# Shaping an antibody against a bacterial DUF4911 protein

The surface covered by this antibody Fv combines a helix, the edge of a strand and the chain's final stretch, and is rich in hydrophobic side chains. It belongs to a bacterial DUF4911 domain-containing protein.

Target sequence: MPINETKIYHIKVIRNDISYLRWTIESYDGMAVVSTLDPKAALLEIKVAAGCENIFINLIRSLIQHEHIQIDLGCNIL

Starting antibody: VH: QVQLVQSGAEVKKPGSSVKVSCKASGGTFGFFPVSWVRQAPGQGLEWMGGILLFLETINYAQKFQGRVTITADESSAYMELSSLRSEDTAVYYCATGPNLGGRSLISYWGQGTLVTVSS VL: DIQMTQSPSTLSASVGDRVTITCRASQNIDDWLAWYQQKPGKAPNLLIYKASNLRTGVPSRFSGSGSGTEFTLTISSLQPDDLATYYCQQFNSLPTFGQGTKVEVK

The two are predicted to dock like this:
């Protein structure tokens, strides 16, 4: 069994996309909770439920590749 | 902070292969590209290739195309270099960092793995 | 492939001097450039990303500038601890490094 812990991801988007990202991610029932850490920098923290990591990763990939949304990944590890 | 721990030093004969491993402590490689960079004694840094599992992409520098294979899973990455020659004696680094504007920035480096190729 | 050319190859300067290292790209890379410091026997360490952004924890005497094809790393007042080799690296496409600049303190 995988550990029953949330996993935390950090992304940056353009400011106009914050609402869309939040609603899109949170529309997946029970998958994730989005918090805006810095609204000026559009830095988001996403807490993903255990077992939902693949669904979340696929969603972000689709937003980048198919919807062409500008998303910076892993900004917390600079 | 991200820490990358690499496998230990290796001594190899010409014509053989080496596989170097890289493990992220306390994290995963899901969002983060993994690059492999080598440095021969007294020489500069040379990017060999990289993998980004998230976007399902693998790229190799032209110089190493055909001899290098890079693989990864959520917590570990591997670089295999075949048909070794004495010129492949180098320290091999794995490295990772954020993806900014679709581009991979190297911000954290493993400790390096010395591979010595001698007859 | 994008070639990165650093100058000078070796630089000697006194403590307190202003030091400038130049990096030229063979084609436009906008600001997708990083600078690394490497001390003997150690892995490289990121100093500056996206041409001019100082990584947290790097001393403020380091700065970067440039865009397009020409870039500089400046050390405003050289310290003994800055004895190292410095590399530029483009990450606009498949990464390539400059050949390095060895900085010696007189």
């Amino acid at each position: 069994m995988p550990i029953n812990e949330t996993k935390i991801y950090h992304i940056k988007v353009i400011r106009n996309d914050i609402s869309y990202l939040r609603w899109t991610i949170e529309s997946y029932d029970g998958m994730a909770v989005v918090s805006t850490l810095d609204p000026k920098a559009a830095l988001l923290e996403i807490k993903v439920a255990a077992g939902c990591e693949n669904i979340f990763i696929n969603l972000i990939r689709s937003l980048i590749q198919h919807e062409h949304i500008q998303i910076d990944l892993g900004c917390n590890i600079l | 902070q991200v820490q990358l721990v690499q496998s230990g030093a290796e001594v190899k004969k010409p014509g053989s292969s080496v596989k170097v491993s890289c493990k992220a402590s306390g994290g995963t490689f899901g969002f983060f590209p993994v690059s492999w960079v080598r440095q021969a004694p007294g020489q500069g840094l040379e990017w060999m290739g990289g993998i980004l599992l998230f976007l399902e992409t693998i790229n190799y520098a032209q110089k190493f195309q055909g001899r290098v294979t890079i693989t990864a899973d959520e917590s570990s990455a591997y670089m295999e270099l075949s048909s070794l020659r004495s010129e492949d004696t180098a320290v091999y680094y794995c490295a990772t960092g954020p993806n900014l504007g679709g581009r991979s920035l190297i911000s954290y480096w493993g400790q390096g793995t010395l591979v010595t190729v001698s007859s | 492939d994008i070639q990165m050319t650093q100058s000078p190859s070796t630089l000697s300067a006194s403590v307190g001097d202003r030091v400038t290292i130049t990096c030229r790209a063979s084609q436009n890379i906008d600001d997708w450039l990083a600078w690394y410091q490497q001390k003997p026997g150690k892995a490289p360490n990121l100093l500056i990303y996206k041409a001019s952004n100082l990584r947290t924890g790097v001393p403020s005497r380091f700065s970067g500038s440039g865009s397009g094809t020409e870039f500089t790393l400046t050390i405003s007042s050289l310290q003994p601890d800055d004895l190292a080799t410095y590399y530029c690296q483009q990450f606009n496409s498949l990464p390539t490094f400059g050949q390095g600049t060895k900085v010696e303190v007189k």

Numbering runs sequentially along each chain, not by an antibody convention. All structures and binding outcomes here were computed, not measured.

## 1. Heavy-chain position 54

Glycine in place of heavy-chain Phe54 was predicted to diminish binding sharply. The CDR-H2 ring had rested against target Ile57, Ile60, Arg61 and Leu73, and the mutant could not be placed reliably. Glycine probably left that hydrophobic patch uncovered and loosened the loop.

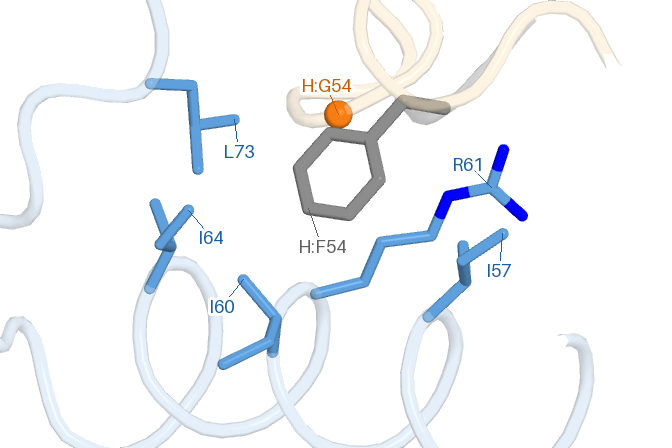
Heavy-chain Phe54 to glycine near target Ile57, Ile60, Arg61 and Leu73, with the old side chain gray, the new residue orange and the target blue. Here and below, any dashes link polar atoms that lie close in one sampled model; the description keeps to bonds found in a majority of the models.

## 2. Heavy-chain 100, light-chain 49 and 55

With threonine in place of heavy-chain Leu100 and phenylalanine in place of both light-chain Tyr49 and Arg55, predicted affinity fell steeply. Leu100 had lain against target Asp72, while Tyr49 met target Leu78 and Arg55 grazed it. No dependable complex emerged, so the cause remained unresolved.

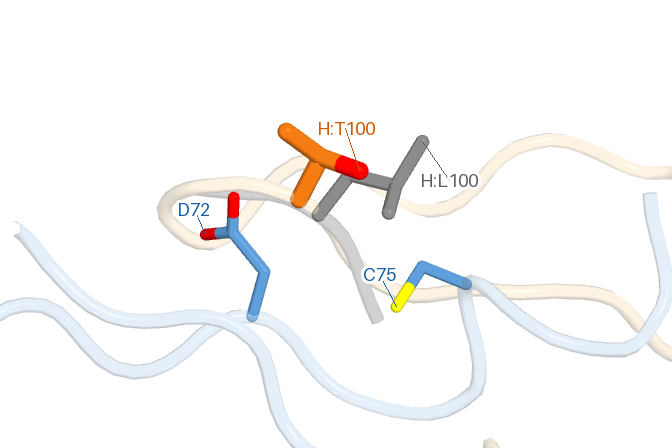
Heavy-chain Leu100 to threonine near target Asp72 and Cys75.

## 3. Heavy-chain 54 and 100, light-chain 49

Proline in place of heavy-chain Phe54, phenylalanine in place of heavy-chain Leu100 and arginine in place of light-chain Tyr49 were predicted to be severely damaging. The binding geometry became uncertain. Proline may have distorted a backbone that had hydrogen-bonded to target Arg61, though the other mutations could share the blame.

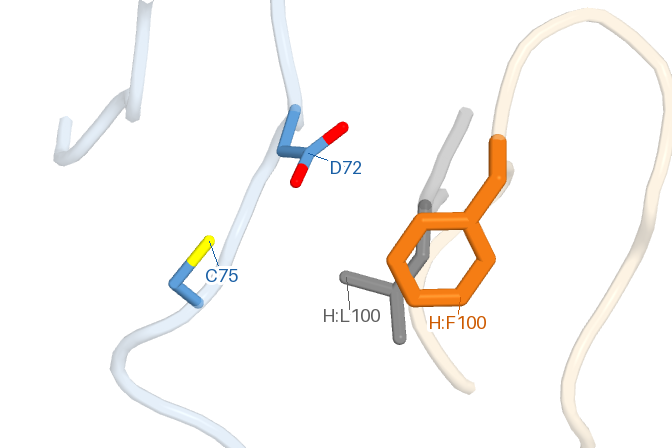
Heavy-chain Leu100 to phenylalanine, overlaid on the earlier pose near target Asp72 and Cys75.

## 4. Heavy-chain 31, 32 and 98

Leucine in place of each of heavy-chain Phe31, Phe32 and Pro98 greatly lowered predicted affinity. Phe31 of CDR-H1 had nestled among target Tyr9, Ile11, Phe56, Ile60 and Leu73; the other two had covered target Gly74 and Ile77. No trustworthy pose remained, suggesting that hydrophobicity without the original shapes was insufficient.

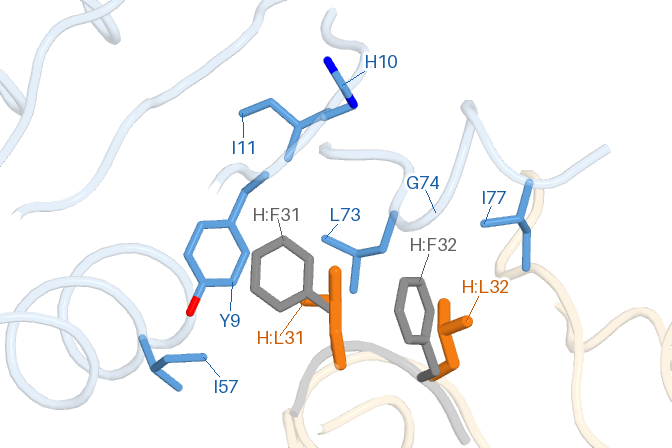
Heavy-chain Phe31 and Phe32 to leucine near target Tyr9, Ile11, Leu73, Gly74 and Ile77.

## 5. Heavy-chain position 55

Lysine in place of heavy-chain Leu55 was predicted to diminish binding drastically. The leucine had only brushed target Arg61 and Gln65, so contacts explained little, and the mutant's placement was unreliable. Repulsion between lysine and the target arginine was one possible cause.

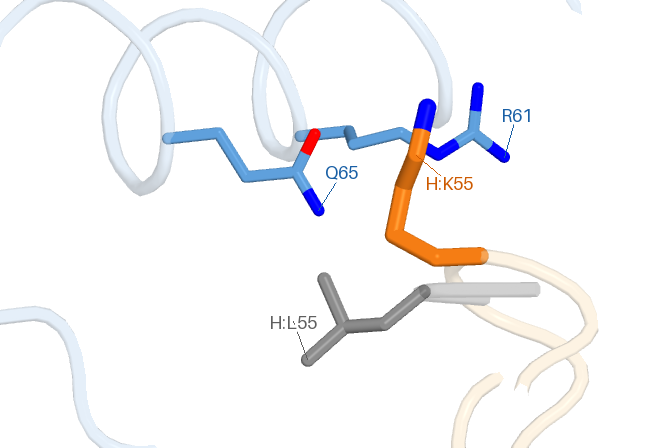
Heavy-chain Leu55 to lysine, overlaid on the earlier pose near target Arg61 and Gln65.

## 6. Heavy-chain position 99

Arginine in place of heavy-chain Asn99 was predicted to be tolerated, with essentially no change. Both residues touched target Leu73 and formed a backbone-to-backbone hydrogen bond with it, a bond that needs no particular side chain. The starting antibody remained the running best.

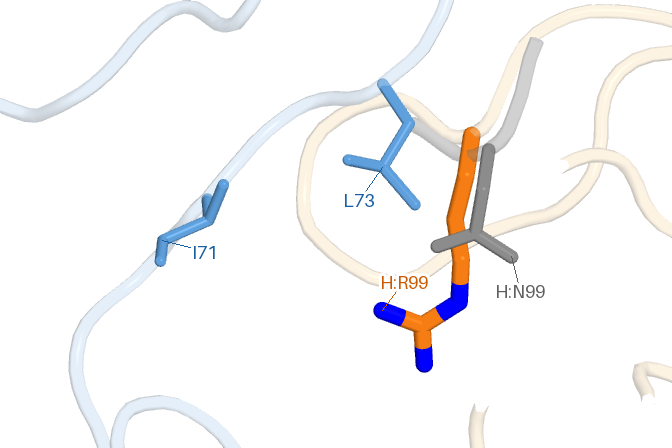
Heavy-chain Asn99 to arginine near target Ile71 and Leu73.

## 7. Heavy-chain 31, 55 and 108

Predicted affinity fell with glutamate in place of heavy-chain Phe31, phenylalanine in place of Leu55 and tryptophan in place of Tyr108. Tyr108 had leaned on target Ile77, but the mutant gave no reliable pose for comparison. A charge in Phe31's greasy pocket was a plausible culprit, although it was not tested alone.

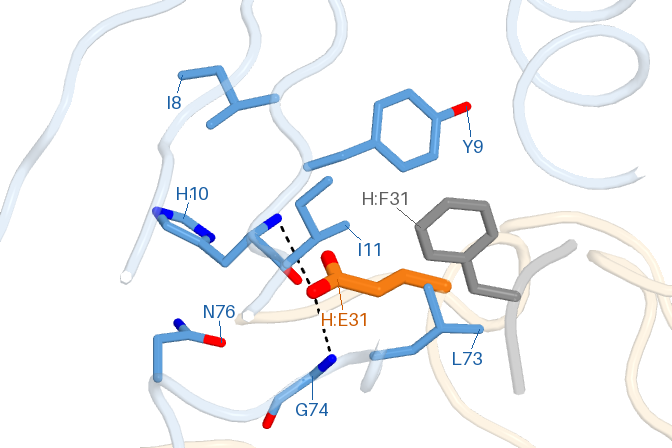
Heavy-chain Phe31 to glutamate near target Tyr9, Ile11 and Leu73.

## 8. Heavy-chain 98 and 100, light-chain 49

Phenylalanine in place of heavy-chain Pro98, lysine in place of heavy-chain Leu100 and phenylalanine in place of light-chain Tyr49 were predicted to be highly damaging. Lysine might have paired with target Asp72, yet no convincing complex formed. The larger ring at 98 may have crowded target Gly74, Ile77 and Leu78, where proline had fitted.

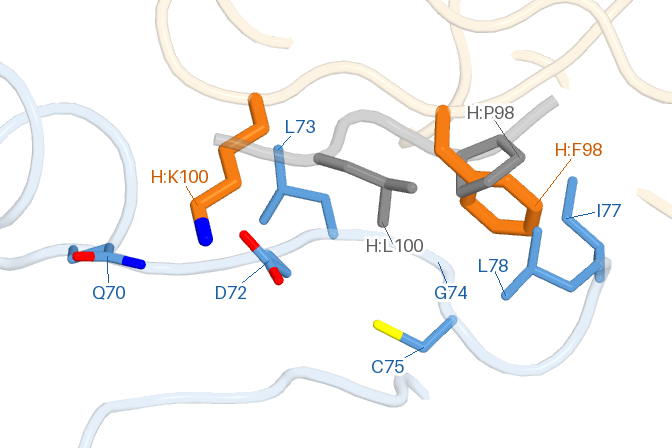
Heavy-chain Pro98 to phenylalanine and Leu100 to lysine, overlaid on the earlier pose near target Asp72, Gly74, Ile77 and Leu78.

## 9. Heavy-chain position 99

Tryptophan in place of heavy-chain Asn99 was predicted to boost binding, and became the running best. This CDR-H3 residue kept its backbone bond and side contact with target Leu73. No new partner explained the gain, though a broad ring may have covered the leucine better than asparagine or arginine.

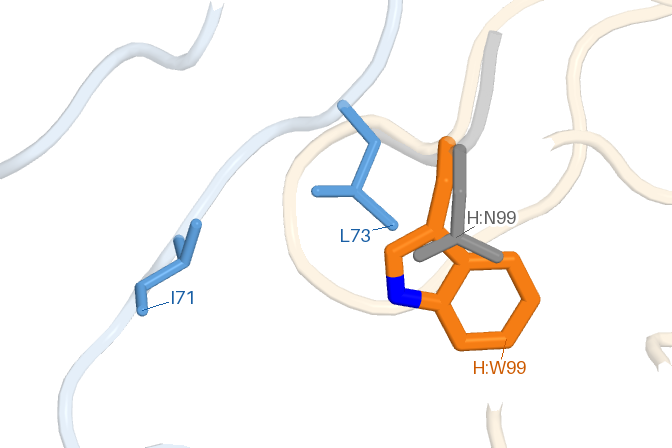
Heavy-chain Asn99 to tryptophan near target Ile71 and Leu73.

## 10. Heavy-chain 54, 98 and 107, light-chain 30

Predicted affinity rose with leucine in place of heavy-chain Phe54, alanine in place of Pro98 and aspartate in place of Ser107, plus asparagine in place of light-chain Asp30. All four were carried forward.

Leu54 gave up target Leu73 but, unlike glycine, still offered a hydrophobic side chain to Ile57 and Ile60. Ala98 kept target Gly74 and released Leu78, Asp107 only skimmed the target, and Asn30 stayed clear. Meanwhile heavy-chain Phe31 gained target Ile11, Ile57 and Ile60. That reseating may have helped, but no single mutation could be credited.

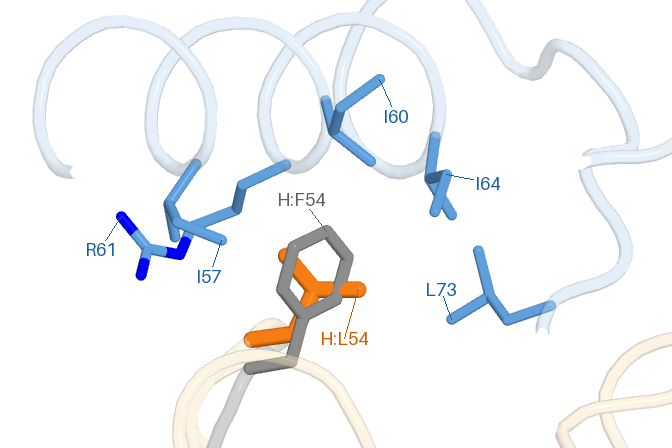
Heavy-chain Phe54 to leucine near target Ile57, Ile60, Arg61 and Leu73.

## 11. Heavy-chain 32 and 99, light-chain 49

Aspartate in place of heavy-chain Phe32, histidine in place of heavy-chain Trp99 and phenylalanine in place of light-chain Tyr49 were predicted to diminish binding greatly. Position 32 moved from target Leu73 to Gly74, and position 49 let go of target Leu78. His99 kept the backbone bond but exchanged its packing on target Leu73 for Ile64. Losing aromatic cover over Leu73 probably contributed.

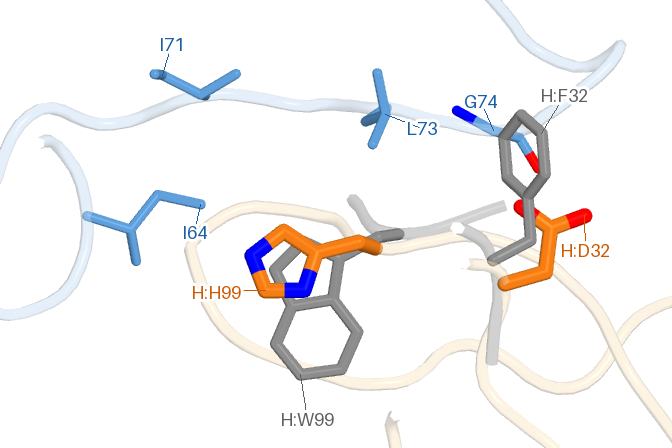
Heavy-chain Trp99 to histidine and Phe32 to aspartate near target Ile64, Leu73 and Gly74.

## 12. Heavy-chain 31, 54 and 100, light-chain 49

Isoleucine in place of heavy-chain Phe31, arginine in place of Leu54 and tyrosine in place of Leu100, with leucine in place of light-chain Tyr49, sent predicted affinity far down. The pose was unresolved. Likely contributors were the missing ring at 31 and a positive charge facing target Ile57 and Ile60, beside Arg61.

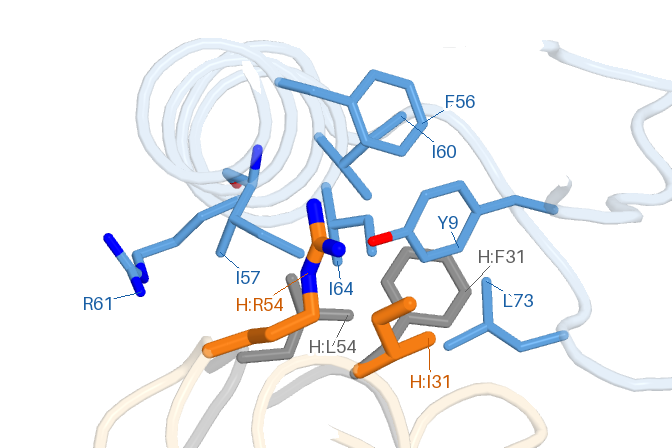
Heavy-chain Phe31 to isoleucine and Leu54 to arginine, overlaid on the earlier pose near target Tyr9, Ile57, Ile60 and Arg61.

## 13. Heavy-chain 56, 100 and 108

Aspartate in place of heavy-chain Glu56, tyrosine in place of Leu100 and aspartate in place of Tyr108 left predicted affinity about level. The shorter Asp56 no longer reached target Arg61. Tyr100 stayed on target Asp72 and hydrogen-bonded to the Leu78 backbone, while Asp108 traded target Ile77 for a hydrogen bond to Asn76. Gains and losses may have cancelled, and the running best stood.

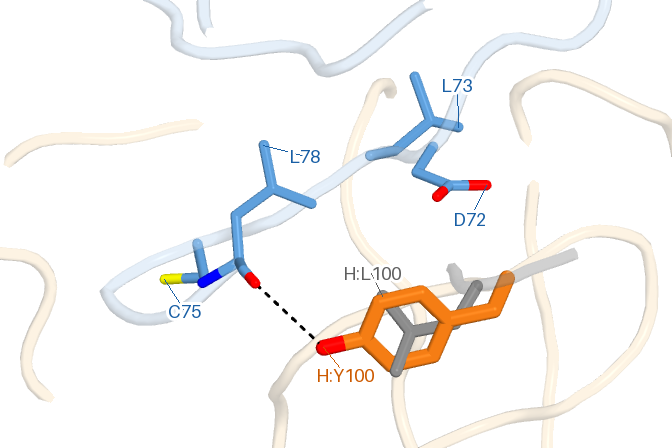
Heavy-chain Leu100 to tyrosine near target Asp72 and Leu78.

## 14. Light-chain position 92

Aspartate in place of light-chain Asn92 was predicted to be neutral and was not kept. Neither residue in this CDR-L3 position made lasting contact with the target.

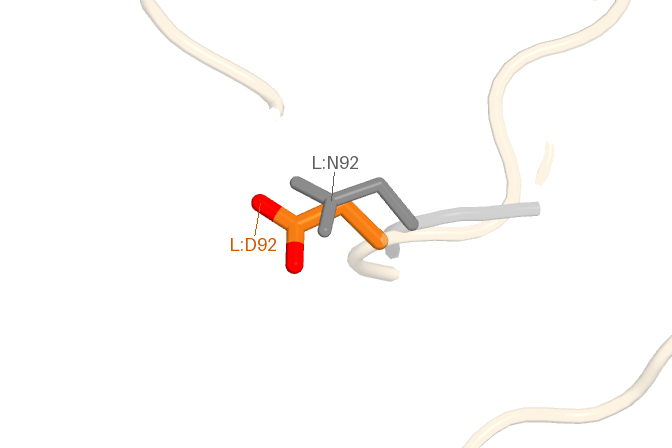
Light-chain Asn92 to aspartate, with no target residue close enough to draw.

## 15. Heavy-chain 28, 101 and 107

Leucine in place of heavy-chain Thr28, arginine in place of Gly101 and valine in place of Asp107 were predicted to be advantageous, giving a new running best. Arg101 kept the backbone bond to target Asp72 and reached target Gln70, lying against it and hydrogen-bonding to it. Val107 settled on target Ile77, a more natural partner for valine than for aspartate. Leu28 stayed off the target. Either new contact could have helped, but neither was isolated.

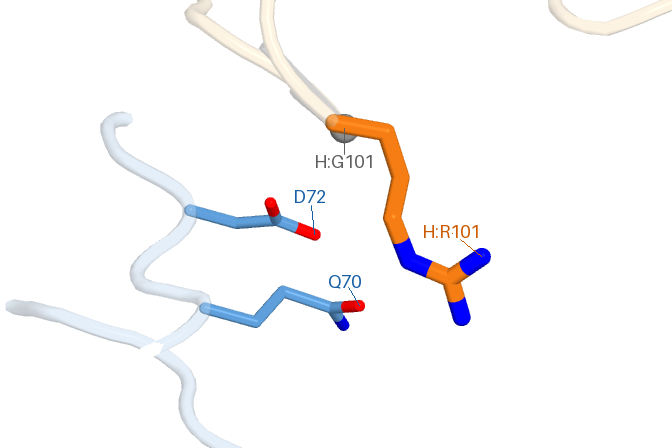
Heavy-chain Gly101 to arginine near target Gln70 and Asp72.

## 16. Heavy-chain position 31

Leucine in place of heavy-chain Phe31 was predicted to diminish binding, and was dropped. It retained target Tyr9 and Ile57 but lost Ile11 and Leu73. The smaller side chain apparently could not span the pocket as the ring had.

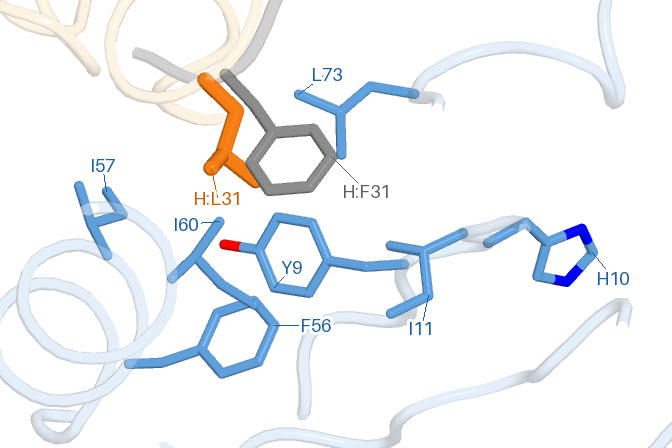
Heavy-chain Phe31 to leucine near target Tyr9, Ile11, Ile57 and Leu73.

## What the target wants

Mutant 15 was the overall best, with a confidently modelled interface and far better predicted binding than the start. It carried heavy-chain Leu28, Leu54, Ala98, Trp99, Arg101 and Val107, and light-chain Asn30.

Final antibody: VH: QVQLVQSGAEVKKPGSSVKVSCKASGGLFGFFPVSWVRQAPGQGLEWMGGILLLLETINYAQKFQGRVTITADESSAYMELSSLRSEDTAVYYCATGAWLRGRSLIVYWGQGTLVTVSS VL: DIQMTQSPSTLSASVGDRVTITCRASQNINDWLAWYQQKPGKAPNLLIYKASNLRTGVPSRFSGSGSGTEFTLTISSLQPDDLATYYCQQFNSLPTFGQGTKVEVK

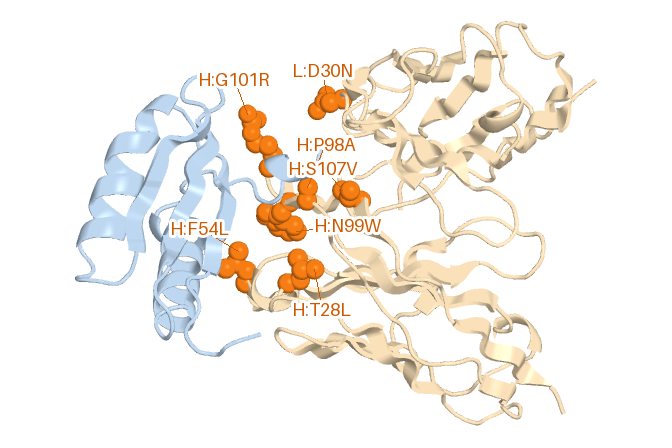
The final complex, with the target pale blue, the antibody pale orange and the changed side chains as orange spheres.

The predictions favor hydrophobic cover over the target's helix, strand edge and Leu73. On the heavy chain, that means phenylalanine at 31, leucine or phenylalanine at 54, and tryptophan at 99, whose backbone bonds to target Leu73. Support is weaker, coming from combined mutations, for phenylalanine at 32, a compact residue at 98, arginine at 101 toward target Gln70, and valine at 107 against target Ile77.

They disfavor glycine at heavy-chain 54, lysine at 55 and leucine at 31, and less certainly, charges at 31, 32 or 54. Light-chain Tyr49, against target Leu78, seems worth keeping: every mutant replacing it was predicted to bind far worse, though none changed it alone.